# A minibinder against a cyclophilin-like domain

The target was a cyclophilin-like domain-containing protein from the Terrabacteria group.

Target sequence: MKVLITLPAGEATGEIEDTAPGRDLISLLPLTLDMYDLFAREKPGPLPRELGGVTETMLTYTVGQIAYWQPSYDIVFCFADDENNNEIPEPGIVHLGTITSGLKHIASAGDSFKLTIERA

Starting binder sequence: GPNEIRKIVKEVEKANEDEDLEALLKLMKELYKAVYEYKEALKASATTPEEHEAVLDLLRILDAIAIAGNEGSFKKMRRVARMTKAFLAAQ

This is the structural model for those sequences.
Amino acid sequence: MKVLITLPAGEATGEIEDTAPGRDLISLLPLTLDMYDLFAREKPGPLPRELGGVTETMLTYTVGQIAYWQPSYDIVFCFADDENNNEIPEPGIVHLGTITSGLKHIASAGDSFKLTIERA
Amino acid sequence: GPNEIRKIVKEVEKANEDEDLEALLKLMKELYKAVYEYKEALKASATTPEEHEAVLDLLRILDAIAIAGNEGSFKKMRRVARMTKAFLAAQ
Repeated sequence: MKVLITLPAGEATGEIEDTAPGRDLISLLPLTLDMYDLFAREKPGPLPRELGGVTETMLTYTVGQIAYWQPSYDIVFCFADDENNNEIPEPGIVHLGTITSGLKHIASAGDSFKLTIERA
Repeated sequence: GPNEIRKIVKEVEKANEDEDLEALLKLMKELYKAVYEYKEALKASATTPEEHEAVLDLLRILDAIAIAGNEGSFKKMRRVARMTKAFLAAQ
């Protein structure tokens, strides 16, 4: 499921997996979200509600991953490796998909910004 | 509340200066609990855009504490203290 992401410096594209939480994210679109930077590795921002259908989590991220952090209902754009092997604390993150182009516009977005995400 | 959070942040700053990892890990757990409780209280009473923005800032701080404490990173725990001080100064 393809998405278009609009950021201050340009656009990115992503592919959302056809999973229960991925379909639930798609059902919320279009969204405008308040995003922030987390340790120069992640750009999280809270969704308007929690996602349903979560069954699997993981304790590491990969660069370009689109993820969901349940404790605060964040969509998360992972954009850089860190010094601690990309570790994620319990309960872990939910895999939603992958950025397919324009990751540099996510990485350069700064400490506080608006992001739009819509079906492509 | 804010006074409890200020006290814990000062203890974090001292433990960072001393490079006392054991104390820092304990303090991250205490800070998380205190910030979470304040976030819940503010979320329950928030009526203005400024108060809603403060709730978002507290969510950012909670995420940062979780990562810093999980990794035991002095660098990230110093940043948590700076983030929390900046939030408190803006209140």

All structures and outcomes below came from computational prediction, and none was confirmed by experiment.

## Helices 3 and 4

The starting design served as the first template. L59Q replaced a helix 3 leucine that only grazed target Tyr36 and Ser72. The variant was predicted to bind far worse. It could not be placed reliably on the target, and the leucine's faint contacts did not explain so large a loss.

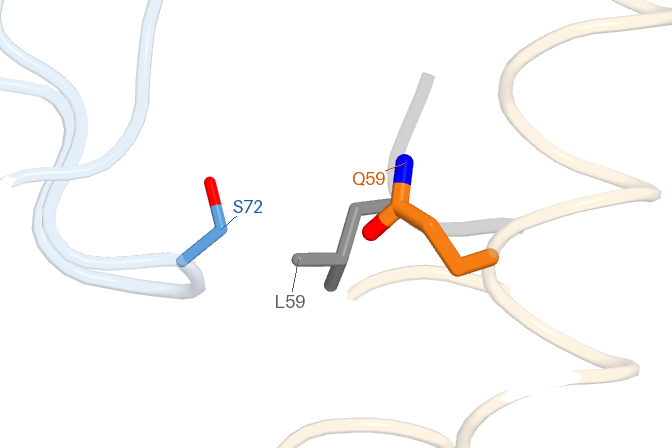
L59Q is shown near target Ser72, with the old side chain gray, the new one orange and the target's residues blue. Here and below, any dashes link polar atoms that lie close in one sampled model; the text goes by what most predictions agree on, which may be fewer bonds.

K76D reversed the charge of a helix 4 lysine that lay against target Phe39 and formed a salt bridge with Asp82, close to the positive Arg41. Predicted affinity was far lower, with no dependable binding mode. Aspartate was probably too short to cover Phe39 and may have repelled Asp82.

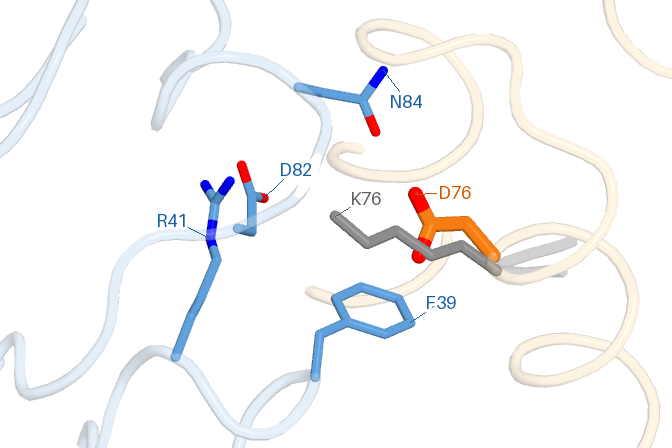
K76D is laid onto the template's pose beside target Phe39, Arg41 and Asp82.

K76N put a neutral amide at the same site, by target Phe39 and Asp82. It scored far below the template and gave no trustworthy complex. Charge reversal was therefore unlikely to be the whole problem, since both substitutes lacked lysine's long aliphatic stem.

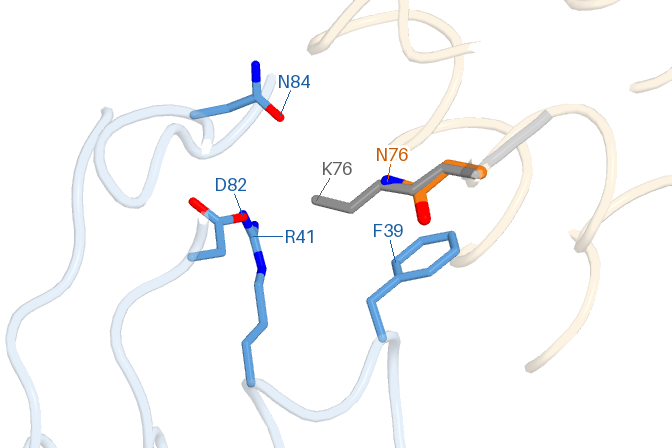
K76N is laid onto the template's pose beside target Phe39, Arg41 and Asp82.

I67M/R79V changed Ile67 on helix 3, nestled among target Leu38, Phe39, Arg41 and Pro89, and Arg79 on helix 4, which also touched Phe39. The pair was predicted to be severely damaging, and its placement was uncertain. Packing around Phe39 may have suffered from either mutation.

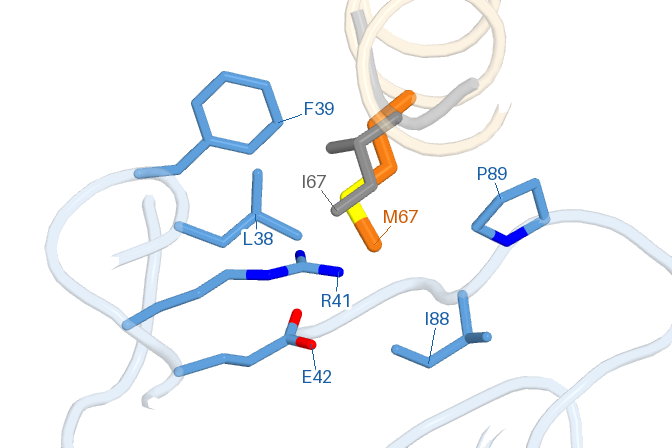
I67M is shown among target Leu38, Phe39, Arg41 and Pro89.

R60W/A64I altered two helix 3 residues that rested on target Tyr36 and Phe39, respectively. Predicted binding was much worse. No reliable complex emerged, perhaps because the added bulk crowded these aromatic rings.

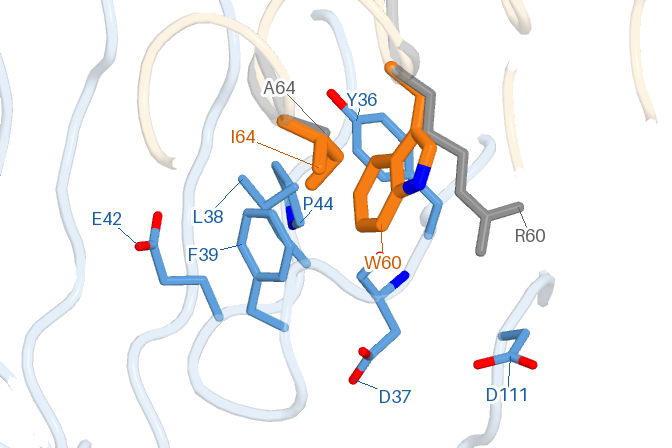
R60W/A64I is laid onto the template's pose near target Tyr36, Leu38 and Phe39.

E71S/K76N combined the asparagine at 76 with replacement of helix 3 Glu71, which paired with target Arg41, touched Asn84 and lay near Asp82. The variant scored far below the template, with no settled pose. K76N alone had done likewise, so the serine's own effect remained unknown.

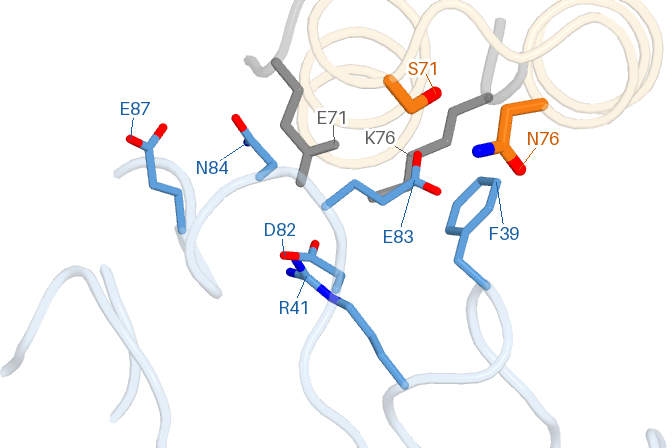
E71S/K76N is shown with target Phe39, Arg41, Asp82 and Asn84.

## The middle of helix 3 and its neighbours

A66I enlarged an alanine that just brushed target Pro89. Predicted affinity was lower. The binding mode was uncertain, but a branched side chain may have needed more room than the proline allowed.

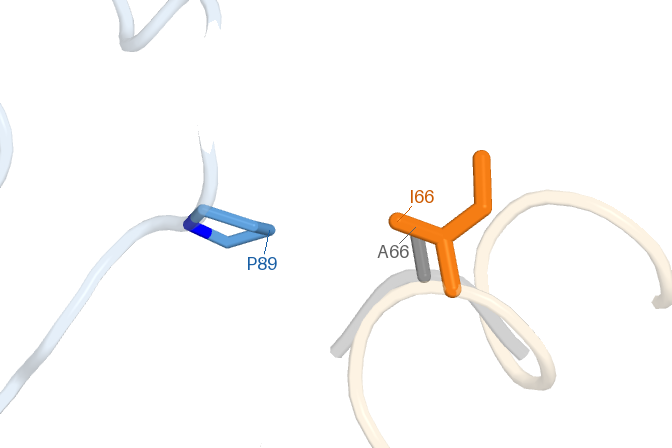
A66I is shown next to target Pro89.

D63K/M83L changed one residue on each contacting helix. Binder Asp63 hydrogen-bonded to target Tyr36, Trp69 and Ser72 and touched Leu38, but sat near the negative Asp74; binder Met83, on helix 4, made no lasting target contact. The variant was predicted to bind far better and became the template.

Lys63 formed a salt bridge with target Glu42 and lay along Leu38, Trp69 and Pro89, while binder Leu83 stayed out of the interface. The binder shifted, so that its Arg60 paired with target Asp74, its Leu56 met Ser72 and its Ala66 met Pro89. In exchange, its Ile67, Asn70 and Glu71 parted from target Leu38, Pro89 and Arg41, respectively. A positive charge in this acidic neighbourhood was the likeliest cause of the gain, although no variant separated the two mutations.

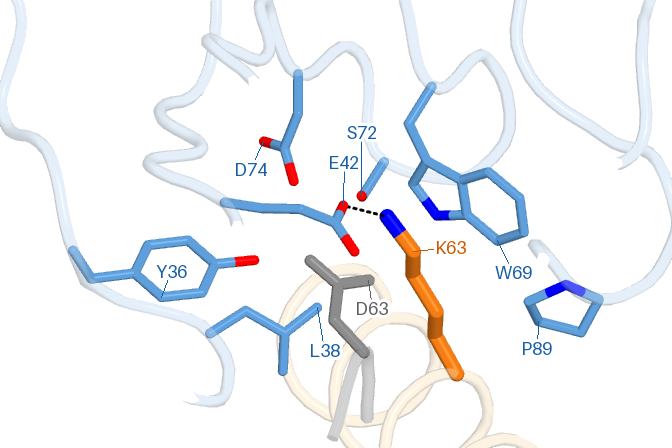
D63K is shown with target Leu38, Glu42, Trp69, Asp74 and Pro89.

A64W/K76M replaced two residues touching target Phe39, of which the lysine also paired with Asp82. The combination was predicted to be tolerated, scoring about level with the template, and was not kept. Trp64 spread over target Tyr36, Leu38 and Phe39, while binder Met76 retained Phe39 without the salt bridge. Length may have mattered more than charge at 76, or the two effects may have cancelled.

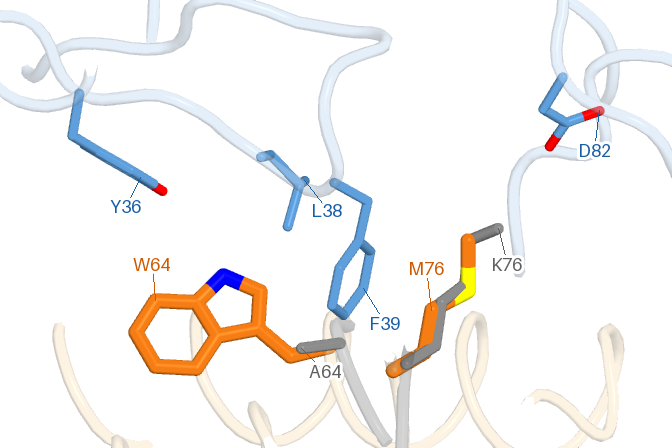
A64W/K76M is shown with target Tyr36, Leu38, Phe39 and Asp82.

I67F introduced a ring where isoleucine contacted target Phe39, Arg41 and Pro89. The variant was predicted to bind worse. Phenylalanine additionally reached target Leu38, Trp69 and Ile88, but binder Lys63 switched from target Glu42 to Asp74, which binder Arg60 released. The broader packing apparently did not repay the disturbed salt bridges.

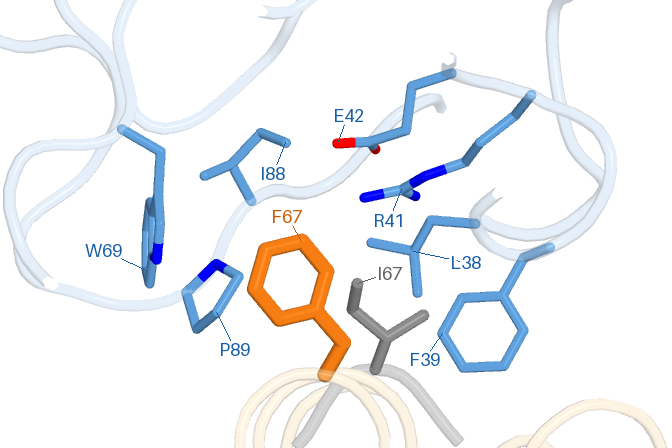
I67F is shown among target Leu38, Phe39, Arg41, Trp69, Ile88 and Pro89.

L56N/I67W placed a larger ring at that site and made Leu56, the helix 3 residue lying on target Ser72, polar. Predicted affinity was far lower, and no convincing complex formed. Crowding at 67 would fit the phenylalanine result, though losing the leucine could also have contributed.

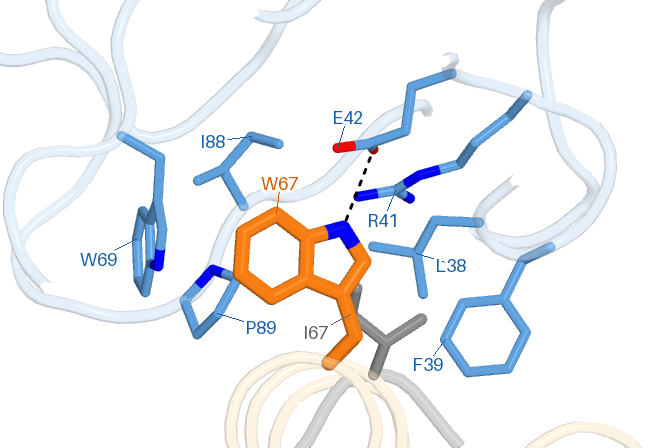
I67W is shown among target Leu38, Phe39, Arg41, Trp69 and Pro89.

## Binder position 60

R60P removed an arginine that touched target Tyr36 and Ser72, hydrogen-bonded to the Ser72 backbone and paired with Asp74. It scored below the template. Proline kept only the Tyr36 contact, and the binder moved. Loss of the polar contacts was a plausible cause, possibly compounded by proline straining the helix.

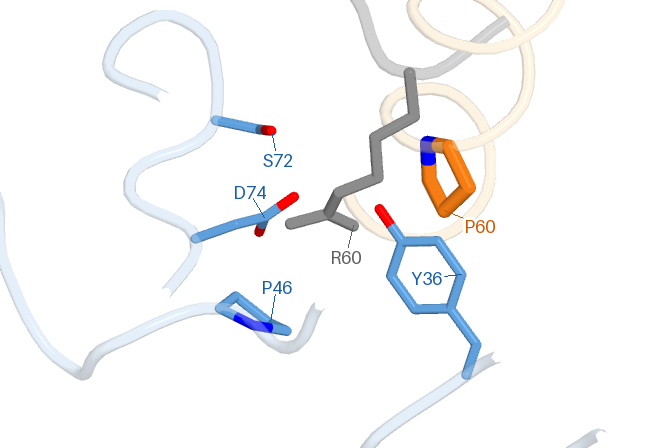
R60P is shown with target Tyr36, Ser72 and Asp74.

R60Y exchanged the same arginine for an aromatic residue with a hydroxyl group. This was predicted to be damaging. Tyrosine contacted target Tyr36, Leu38 and Pro44 and hydrogen-bonded to the Asp37 backbone, which seemingly could not replace the links to Ser72 and Asp74.

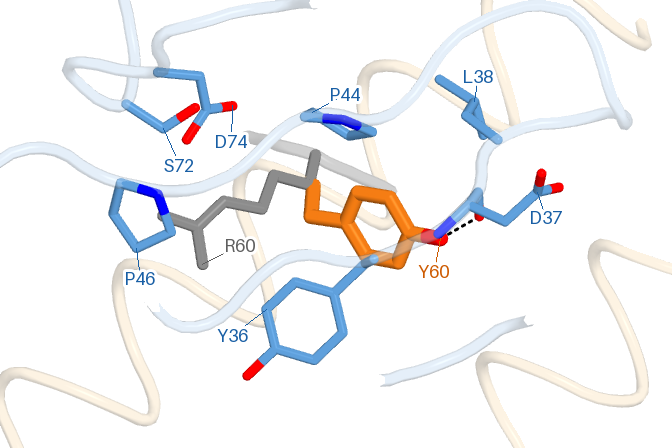
R60Y is shown with target Tyr36, Asp37, Leu38, Pro44 and Asp74.

R60W, now on its own, set an indole in that arginine's place. Predicted binding was far worse. Tryptophan touched target Tyr36 and Leu38 but had neither arginine's salt bridge nor tyrosine's hydrogen bond, suggesting that bulk without a polar partner suited this site especially poorly.

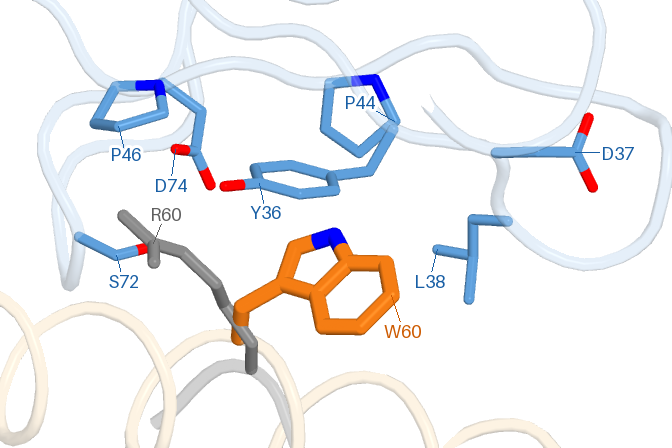
R60W is shown with target Tyr36, Leu38, Ser72 and Asp74.

## The rim of the interface

E71D shortened a glutamate that, in this template, touched target Asn85 and lay near the like-charged Asp82. The mutation was predicted to be advantageous and was carried forward. Aspartate contacted target Asn84 instead but remained near Asp82, so a better fit to this loop seemed likelier than relief of repulsion.

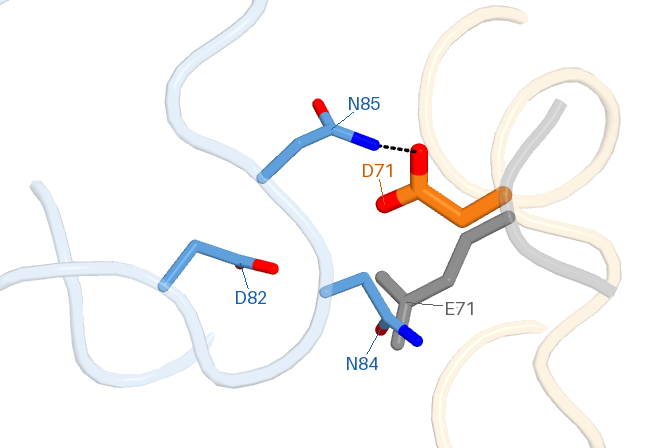
E71D is shown beside target Asp82, Asn84 and Asn85.

A66M lengthened the alanine resting on target Pro89. The variant scored below the new template. Methionine still touched only Pro89, and together with A66I this suggested a preference for a small side chain.

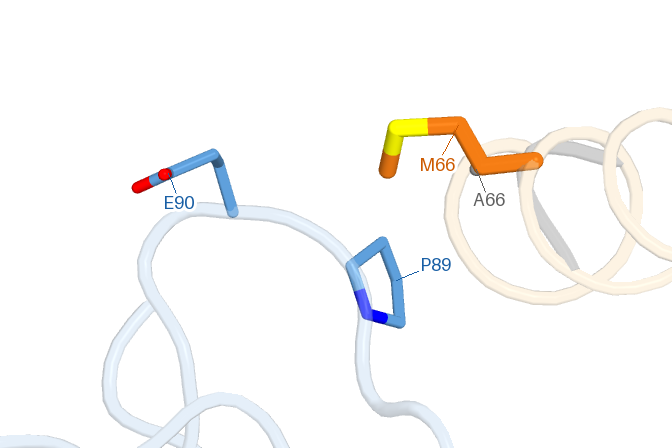
A66M is shown beside target Pro89 and Glu90.

L59Q was made again on the current template, where Leu59 lay against target Ser72. Predicted affinity was higher, and the variant became the template. Gln59 contacted target Pro71, and binder Leu56 gained a contact with target Tyr73. Because the same mutation had scored far below the starting design, its benefit probably depended on the shifted pose.

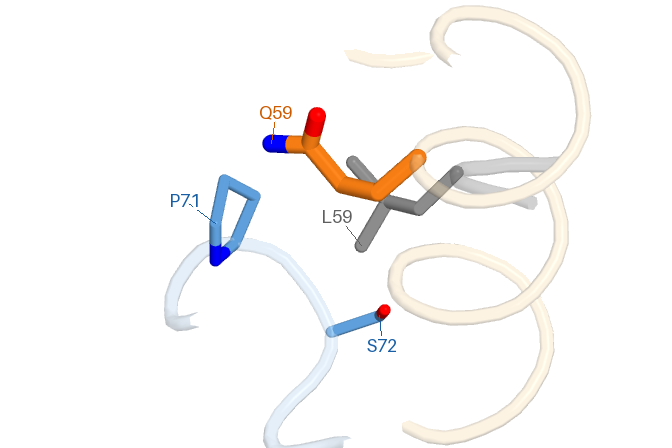
L59Q is shown beside target Pro71 and Ser72.

## The whole interface

The best design carried L59Q/D63K/E71D/M83L. It had a confidently modelled interface and was predicted to bind far better than the start.

Final sequence: GPNEIRKIVKEVEKANEDEDLEALLKLMKELYKAVYEYKEALKASATTPEEHEAVLDLQRILKAIAIAGNDGSFKKMRRVARLTKAFLAAQ

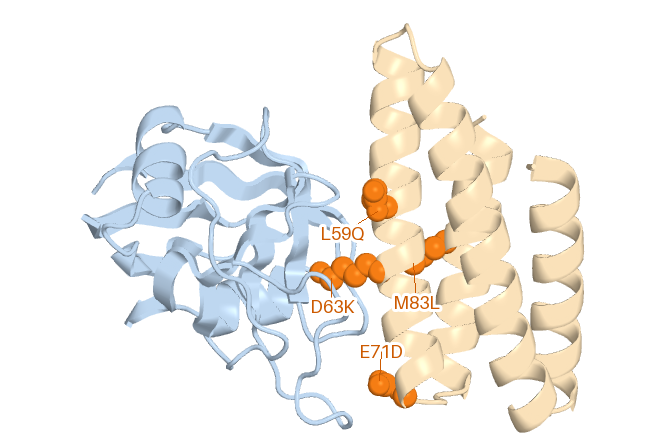
The final complex is shown with the target pale blue, the binder pale orange and the side chains that differ from the start as orange spheres.

The predictions favored long, positive side chains along binder helix 3: Arg60 reaching target Asp74 and the Ser72 backbone, and Lys63, introduced together with Leu83, reaching target Glu42. Around target Phe39 and Pro89, they favored a binder with a moderately sized Ile67, a small Ala66 and a long side chain at 76, with Ala64 and Arg79 completing the cover of Phe39. At the rim, they favored binder Asp71, which hydrogen-bonded to target Asn84 in the final model, and Gln59 against target Pro71, though only in the later template.

The changes to avoid, by these predictions, were aromatic residues at binder positions 60 and 67, proline at 60, larger residues at 66 and short polar residues at 76. Extra packing was not favored when it displaced the salt bridges of Arg60 and Lys63.